The target was small ribosomal subunit protein bS6 from Planctomycetota.

Target sequence: MAATVYEGMFILDSNHYARNPSGVSGKIEKMIQDRGGEILASRLWVEQKLAYPIEDHKKGTYWLTYFRMTGEQLKPLNRDCQLNEDVLRQLILKVDQRLVDTLVSHALGESTSTEEPAAEEGAEAAPAAVATEG

Starting antibody Fv, numbered sequentially along each chain: VH: QVQLVQSGAEVKKPGASVKVSCKASGYNFADYLIHWVRQAPGQGLEWMGYINAGFALIKYNEKFRGKATMTSDTSASTAYMELSSLRSDDTAVYYCARPENFWEPAKYWGQGTTVTVSS VL: DIVMTQSPSTLSASVGDRVTITCKASQDISDDLAWYQQKPGKAPKLLISDASSLQSGVPSRFSGSGSGTEFTLTISSLQPDDFATYFCQQDKGSPPTFGQGTKLEIK

Predicted structure:
Amino acid sequence: MAATVYEGMFILDSNHYARNPSGVSGKIEKMIQDRGGEILASRLWVEQKLAYPIEDHKKGTYWLTYFRMTGEQLKPLNRDCQLNEDVLRQLILKVDQRLVDTLVSHALGESTSTEEPAAEEGAEAAPAAVATEG
Amino acid sequence: QVQLVQSGAEVKKPGASVKVSCKASGYNFADYLIHWVRQAPGQGLEWMGYINAGFALIKYNEKFRGKATMTSDTSASTAYMELSSLRSDDTAVYYCARPENFWEPAKYWGQGTTVTVSS
Amino acid sequence: DIVMTQSPSTLSASVGDRVTITCKASQDISDDLAWYQQKPGKAPKLLISDASSLQSGVPSRFSGSGSGTEFTLTISSLQPDDFATYFCQQDKGSPPTFGQGTKLEIK
Repeated sequence: MAATVYEGMFILDSNHYARNPSGVSGKIEKMIQDRGGEILASRLWVEQKLAYPIEDHKKGTYWLTYFRMTGEQLKPLNRDCQLNEDVLRQLILKVDQRLVDTLVSHALGESTSTEEPAAEEGAEAAPAAVATEG
Repeated sequence: QVQLVQSGAEVKKPGASVKVSCKASGYNFADYLIHWVRQAPGQGLEWMGYINAGFALIKYNEKFRGKATMTSDTSASTAYMELSSLRSDDTAVYYCARPENFWEPAKYWGQGTTVTVSS
Repeated sequence: DIVMTQSPSTLSASVGDRVTITCKASQDISDDLAWYQQKPGKAPKLLISDASSLQSGVPSRFSGSGSGTEFTLTISSLQPDDFATYFCQQDKGSPPTFGQGTKLEIK
């Protein structure tokens, strides 16, 4: 199986993260690396109020990764995330190979990139009040 | 068991809008993507985009940006797709679908909603 | 957009025949290819993911092969239930795109 670049998004328990930021994020990176994944970027995305509570949590810490991995390891990785008490929710999406360098560079440091980011390549943030259409 | 049930067929005049619903059951709605796919009569399939309520994320196929608006209501476990400024070439069956895992192809499909646009 | 081209457009065959349907991608999609079956009035049914991975509950007479730009779906011994339209789909590039379909008809 050829390796593919994935965008991994994680909602973390904000209390666990605040208590041990590098420990919580380091475990995310280690779970990926233990499955043979190569971390291309790993960073805090945003901290915000959840649209709906998850297990009585009303706020989440959103963590963003780009990693290269074989597809066969994704099911085990997803199960590892489900068993990790610091991870409330995860979402892993394939990245269009043509956009990898742009997305990874943007994630590593926006101020160091001279190219305009391609906004369509990652998933757009839905409006927080999605229920207005509901 | 995973089930997606869509709203019924619609007949609309050009220039109108339509909102198709897709009610999910058998899983935690916020944990998965919902894709929207259309099929014009006698034609192949076109991916329109996806929505995920848990991460408040939407991605559109650029062909349908401005035509389609995807929303969801997590408390009702329902995804919606609204089509605006309908034209006769918007006549198609519209499906919602969910993958087994985020990175996999769509596996669970709604029964389809036929939208017919005629004068 | 990555263009997926299927051949043939229509295939006539008899029960028991071995049939092969081809899908070509306009650029390298690695093994990020799925095969769907669709019967009239029904939603598509996923048969194969990752070019060759058979979905649970799909008969073993179905198989997929290929990588890069050329892919095949093979039915080793055609059964009456197999008369349908077949679509390939790539998910390497955005947007995901489908082939135009191959209609498999009884001879």

All structures were computed rather than measured, as was every verdict on whether a mutation strengthened, weakened or maintained binding.

## Candidate 1

H:F55T + H:F102Y changed two heavy-chain phenylalanines (H: and L: mark the antibody chains; target residues have no prefix). H:F55, in CDR-H2, had nestled among M9, F10, I11, Y62, R89, Q90 and L91, while H:F102, in CDR-H3, had rested on Q90 and L91.

Predicted affinity fell sharply, and the complex could not be modelled reliably. Threonine probably could not fill the space left by the ring, although the added hydroxyl at H:102 may also have contributed.

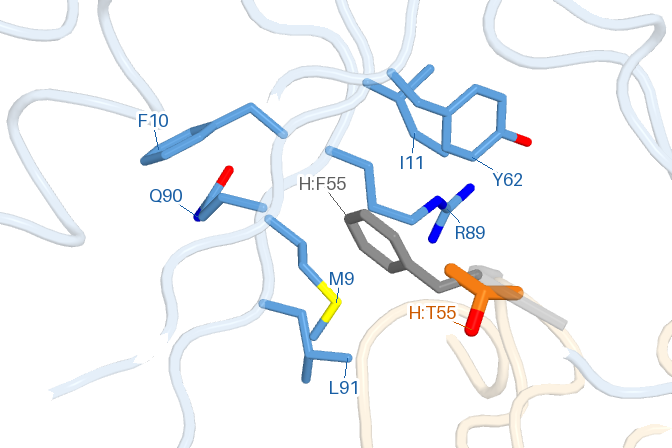
H:F55T is overlaid on the earlier pose beside M9, F10, I11, Y62 and R89 to L91, with the old side chain gray, the new one orange and target residues blue. Dashes in these pictures mark polar contacts in a single prediction; the discussion ignores those that don't recur across predictions.

## Candidate 2

H:L57F enlarged a CDR-H2 leucine that had leaned against M9. The mutation was predicted to be strongly deleterious. No dependable binding geometry emerged, perhaps because a rigid ring was too bulky for the space beside M9.

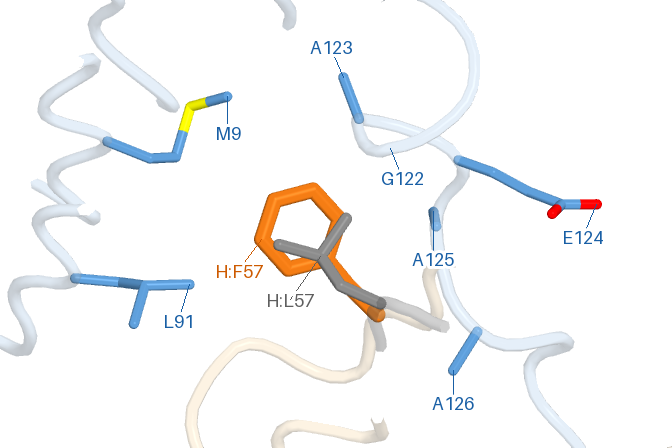
H:L57F is shown with M9, L91 and G122 to A126.

## Candidate 3

H:L33I moved the branch point of a CDR-H1 side chain that had contacted L91 and L93. It was predicted to be neutral and was not retained. Isoleucine reached the same leucines, suggesting that either aliphatic shape suited this patch.

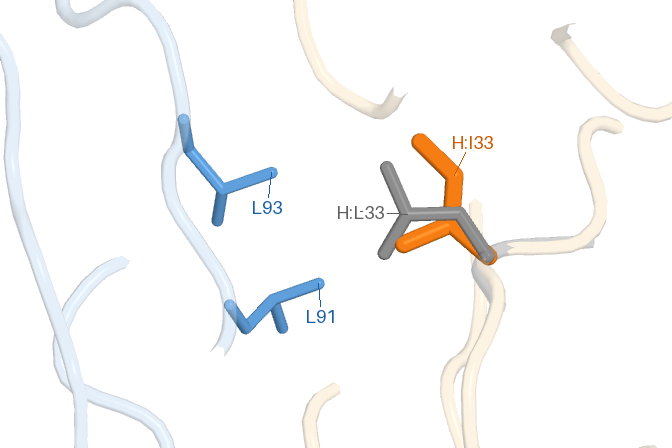
H:L33I appears beside L91 and L93.

## Candidate 4

H:D31L replaced the CDR-H1 aspartate that had formed a salt bridge with R89. Computed binding went down steeply, and the antibody's placement became uncertain. Leucine resembles aspartate in size but has no charge, so loss of the ion pair was the likely cause.

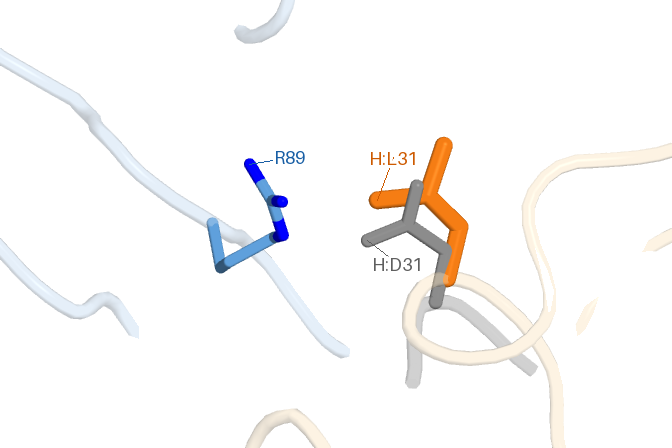
H:D31L is drawn with R89.

## Candidate 5

H:A30I + H:I58L altered an alanine that had grazed R89 and an isoleucine that had touched A126 while sharing a backbone hydrogen bond with E124. Predicted affinity decreased. With no trustworthy model of the complex, extra bulk at H:30 could not be separated from altered branching at H:58 as the cause.

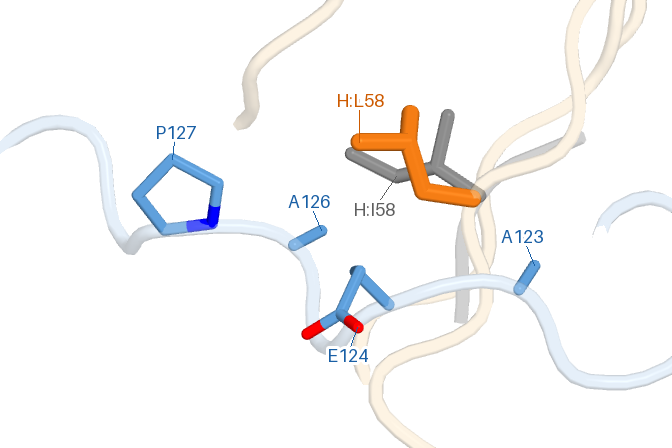
H:I58L is shown near A123, E124, A126 and P127.

## Candidate 6

H:N52Q + H:I58P lengthened a CDR-H2 asparagine that had just reached L91 and put proline at the position paired with the E124 backbone. The combination was predicted to be severely damaging, leaving the starting Fv as the best design so far.

New contacts could not be assigned. Proline lacks an amide hydrogen and restricts the backbone, so it may have disrupted the pairing, but the glutamine could have shared the blame.

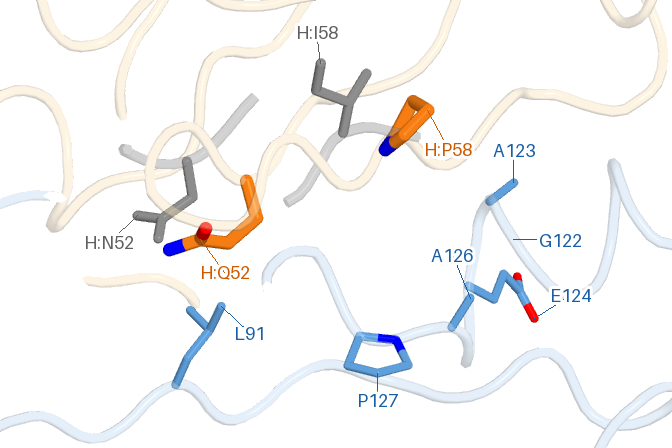
H:N52Q + H:I58P appears with L91, G122 to E124, A126 and P127.

## Candidate 7

H:F102L + L:K92Y replaced the ring lying on Q90 and L91, along with a CDR-L3 lysine that had only brushed T4, V95, D96 and Q97. Predicted affinity rose, and both mutations were carried forward.

H:L102 contacted L91 and L93. L:Y92 lay against Q97 and R98 and made a backbone hydrogen bond with Q97. Elsewhere, L:I2 gained contact with R98, while H:L33 lost L91. Tyrosine plausibly offered a broader surface without placing positive charge near R98, though neither mutation was tested alone.

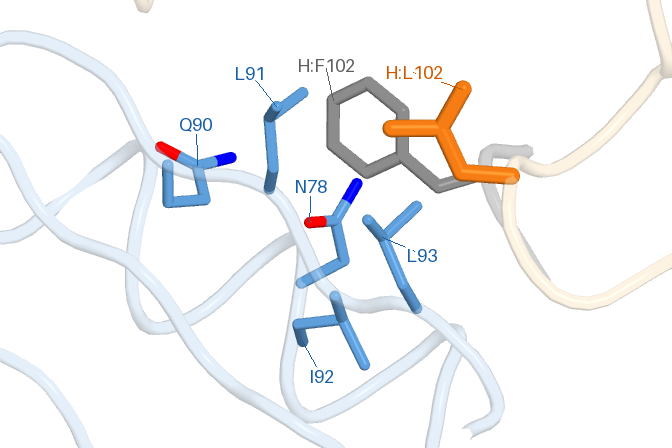
H:F102L is shown with N78 and Q90 to L93.

## Candidate 8

H:F55Y + H:I58Y added a hydroxyl to the ring surrounded by M9, I11, L91 and their neighbours, and enlarged the E124-paired isoleucine, which now touched A126 and P127. Computed binding dropped far below that of the best design so far.

No reliable complex was obtained. Burying a hydroxyl at H:55 could have been costly, as could crowding at H:58.

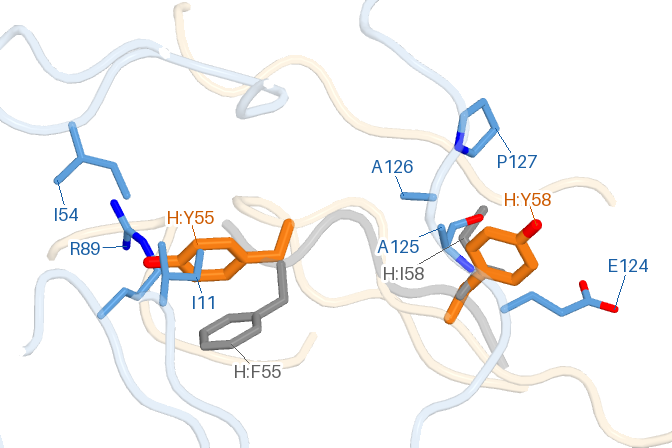
H:F55Y + H:I58Y is overlaid on the earlier pose with I11, I54, R89 and E124 to P127.

## Candidate 9

H:L33I + H:N52H changed residues that by now contacted L93 and L91, respectively. The pair was predicted to be beneficial and became part of the best design so far.

H:H52 stayed against L91, H:I33 made no persistent target contact, and H:F55 lost F10, so the contacts did not explain the gain. Since H:L33I alone had appeared neutral, histidine was the likelier contributor, although that test had used a different background.

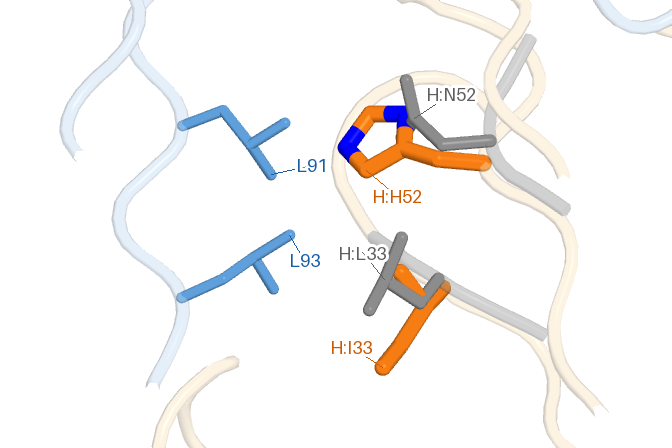
H:L33I + H:N52H is drawn beside L91 and L93.

## Candidate 10

H:L102N put a polar amide in place of the leucine, which at this stage rested on L91. Predicted affinity increased greatly, and the mutation was kept.

Asparagine still touched L91, and the differences lay elsewhere: H:F55 regained F10, H:W103 reached L93, and the salt bridge between L:D91 and K94, seen in the starting design, returned. A compact polar residue may have let CDR-H3 and the surrounding loops settle better against the target strand.

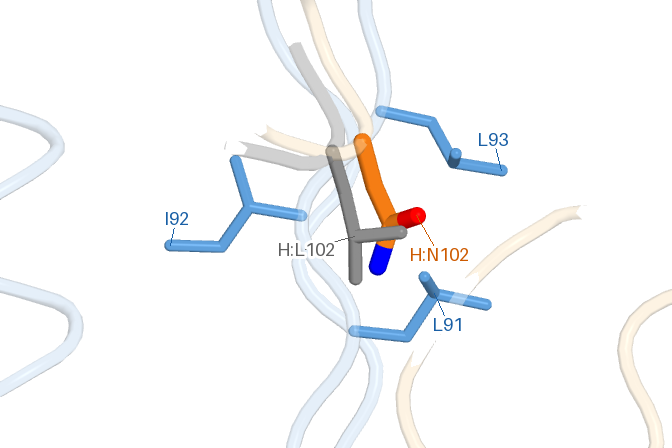
H:L102N appears with L91, I92 and L93.

## Candidate 11

H:G54P + L:S94R replaced a glycine in glancing contact with I11, Y52 and R89, and a serine whose backbone had hydrogen-bonded to D96 and R98. Computed binding was essentially unchanged, so neither mutation was adopted.

The antibody shifted on the target. H:P54 met Y52 and R89, while L:R94 kept the backbone bonds and added a hydrogen bond to the K94 backbone. H:Y50 gained L93 and L:D50 gained M1, but H:A30 lost Y52. The added contacts brought no evident advantage, possibly because the shift had its own cost.

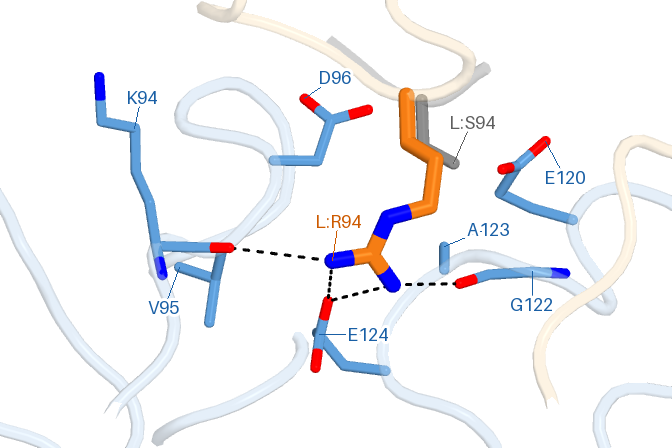
L:S94R is shown with K94 to D96, E120 and G122 to E124.

## Candidate 12

H:A53S + H:I58L changed an alanine that had skimmed A51 and Y52, and the isoleucine bonded to E124 and touching A126. The pair was predicted to be tolerated but was not kept.

H:S53 had no lasting target contact. H:L58 preserved the backbone bond and leaned on P127 instead of A126. Leucine thus seemed acceptable here, pointing tentatively to H:A30I as the problem in candidate 5.

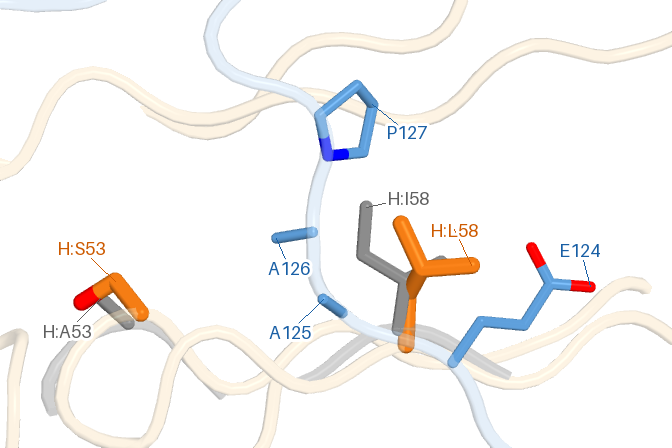
H:A53S + H:I58L is drawn with E124 to P127.

## Candidate 13

H:W103F + L:S94Y shrank the CDR-H3 ring that had spanned Y6, L74, K75, N78, I92 and L93, and replaced the serine bonded to D96 and R98. Predicted affinity held level, and the best design so far stood.

H:F103 lost N78 and L93 but retained the rest, while L:Y94 kept the backbone bonds and also lay against D96. Either the smaller ring sufficed or the tyrosine offset its losses.

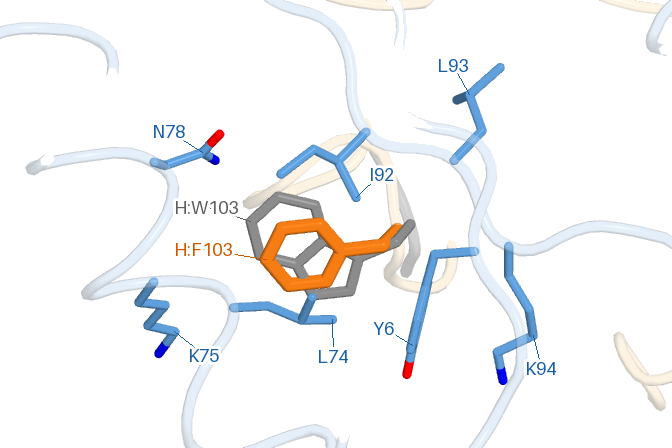
H:W103F appears among Y6, L74, K75, N78 and I92 to K94.

## Candidate 14

H:I33M + L:D91E lengthened an isoleucine that now rested on L93 and an aspartate salt-bridged to K94. The combination was predicted to be neutral and was set aside.

Both new residues only grazed their partners, and H:W103 lost L93. These contacts appeared dispensable, perhaps in part because L:D32 also offered K94 a negative charge.

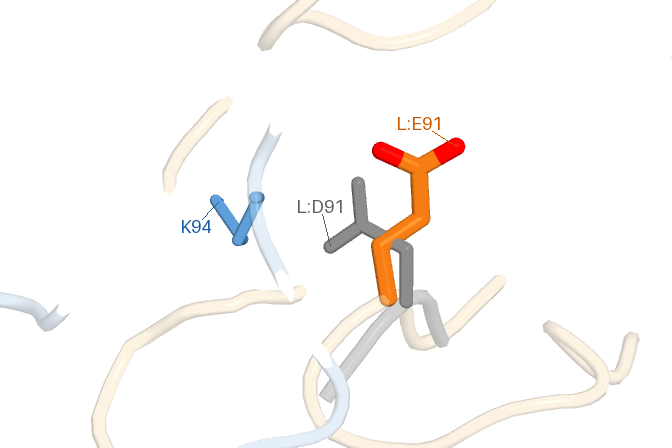
L:D91E is shown beside K94.

## The final design

Candidate 10 was the best overall, with predicted affinity far above that of the starting Fv. Its net mutations were H:L33I + H:N52H + H:F102N + L:K92Y.

Final sequence: VH: QVQLVQSGAEVKKPGASVKVSCKASGYNFADYIIHWVRQAPGQGLEWMGYIHAGFALIKYNEKFRGKATMTSDTSASTAYMELSSLRSDDTAVYYCARPENNWEPAKYWGQGTTVTVSS VL: DIVMTQSPSTLSASVGDRVTITCKASQDISDDLAWYQQKPGKAPKLLISDASSLQSGVPSRFSGSGSGTEFTLTISSLQPDDFATYFCQQDYGSPPTFGQGTKLEIK

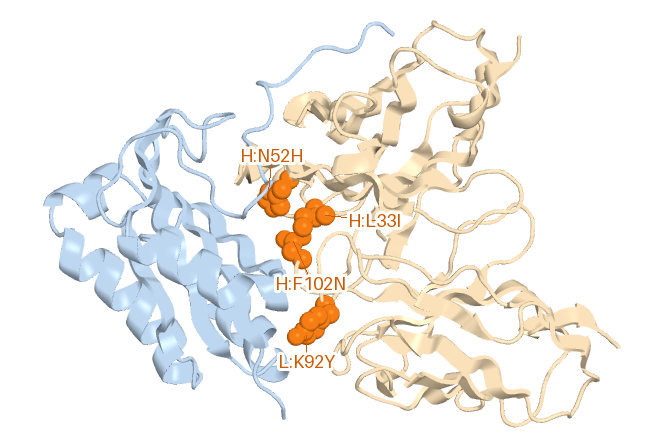
The whole final complex is shown with the target pale blue, the antibody pale orange and the side chains that differ from the start as orange spheres.

The predictions favored a binder that covered the target strand from R89 to K94, with nonpolar contacts in the middle and acidic residues at both ends. Phenylalanine at H:55 filled the site around M9, I11 and L91, supported by leucine at H:57, and an aromatic ring at H:103 covered Y6, L74 and I92. H:D31 paired with R89, while L:D32 and L:D91 paired with K94.

Beside L91, asparagine was clearly preferred to leucine at H:102. Histidine at H:52 and tyrosine at L:92, the latter against Q97 and R98, were also favored, though each only as part of a pair. H:58 and L:94 hydrogen-bonded through their backbones and allowed some side-chain variation, and H:33 accepted leucine, isoleucine or methionine.

The predictions argued against removing the charge at H:31 or placing a bulky ring at H:57. With less certainty, because the mutations came in pairs, they also argued against replacing H:F55, enlarging H:A30, or putting proline or tyrosine at H:58.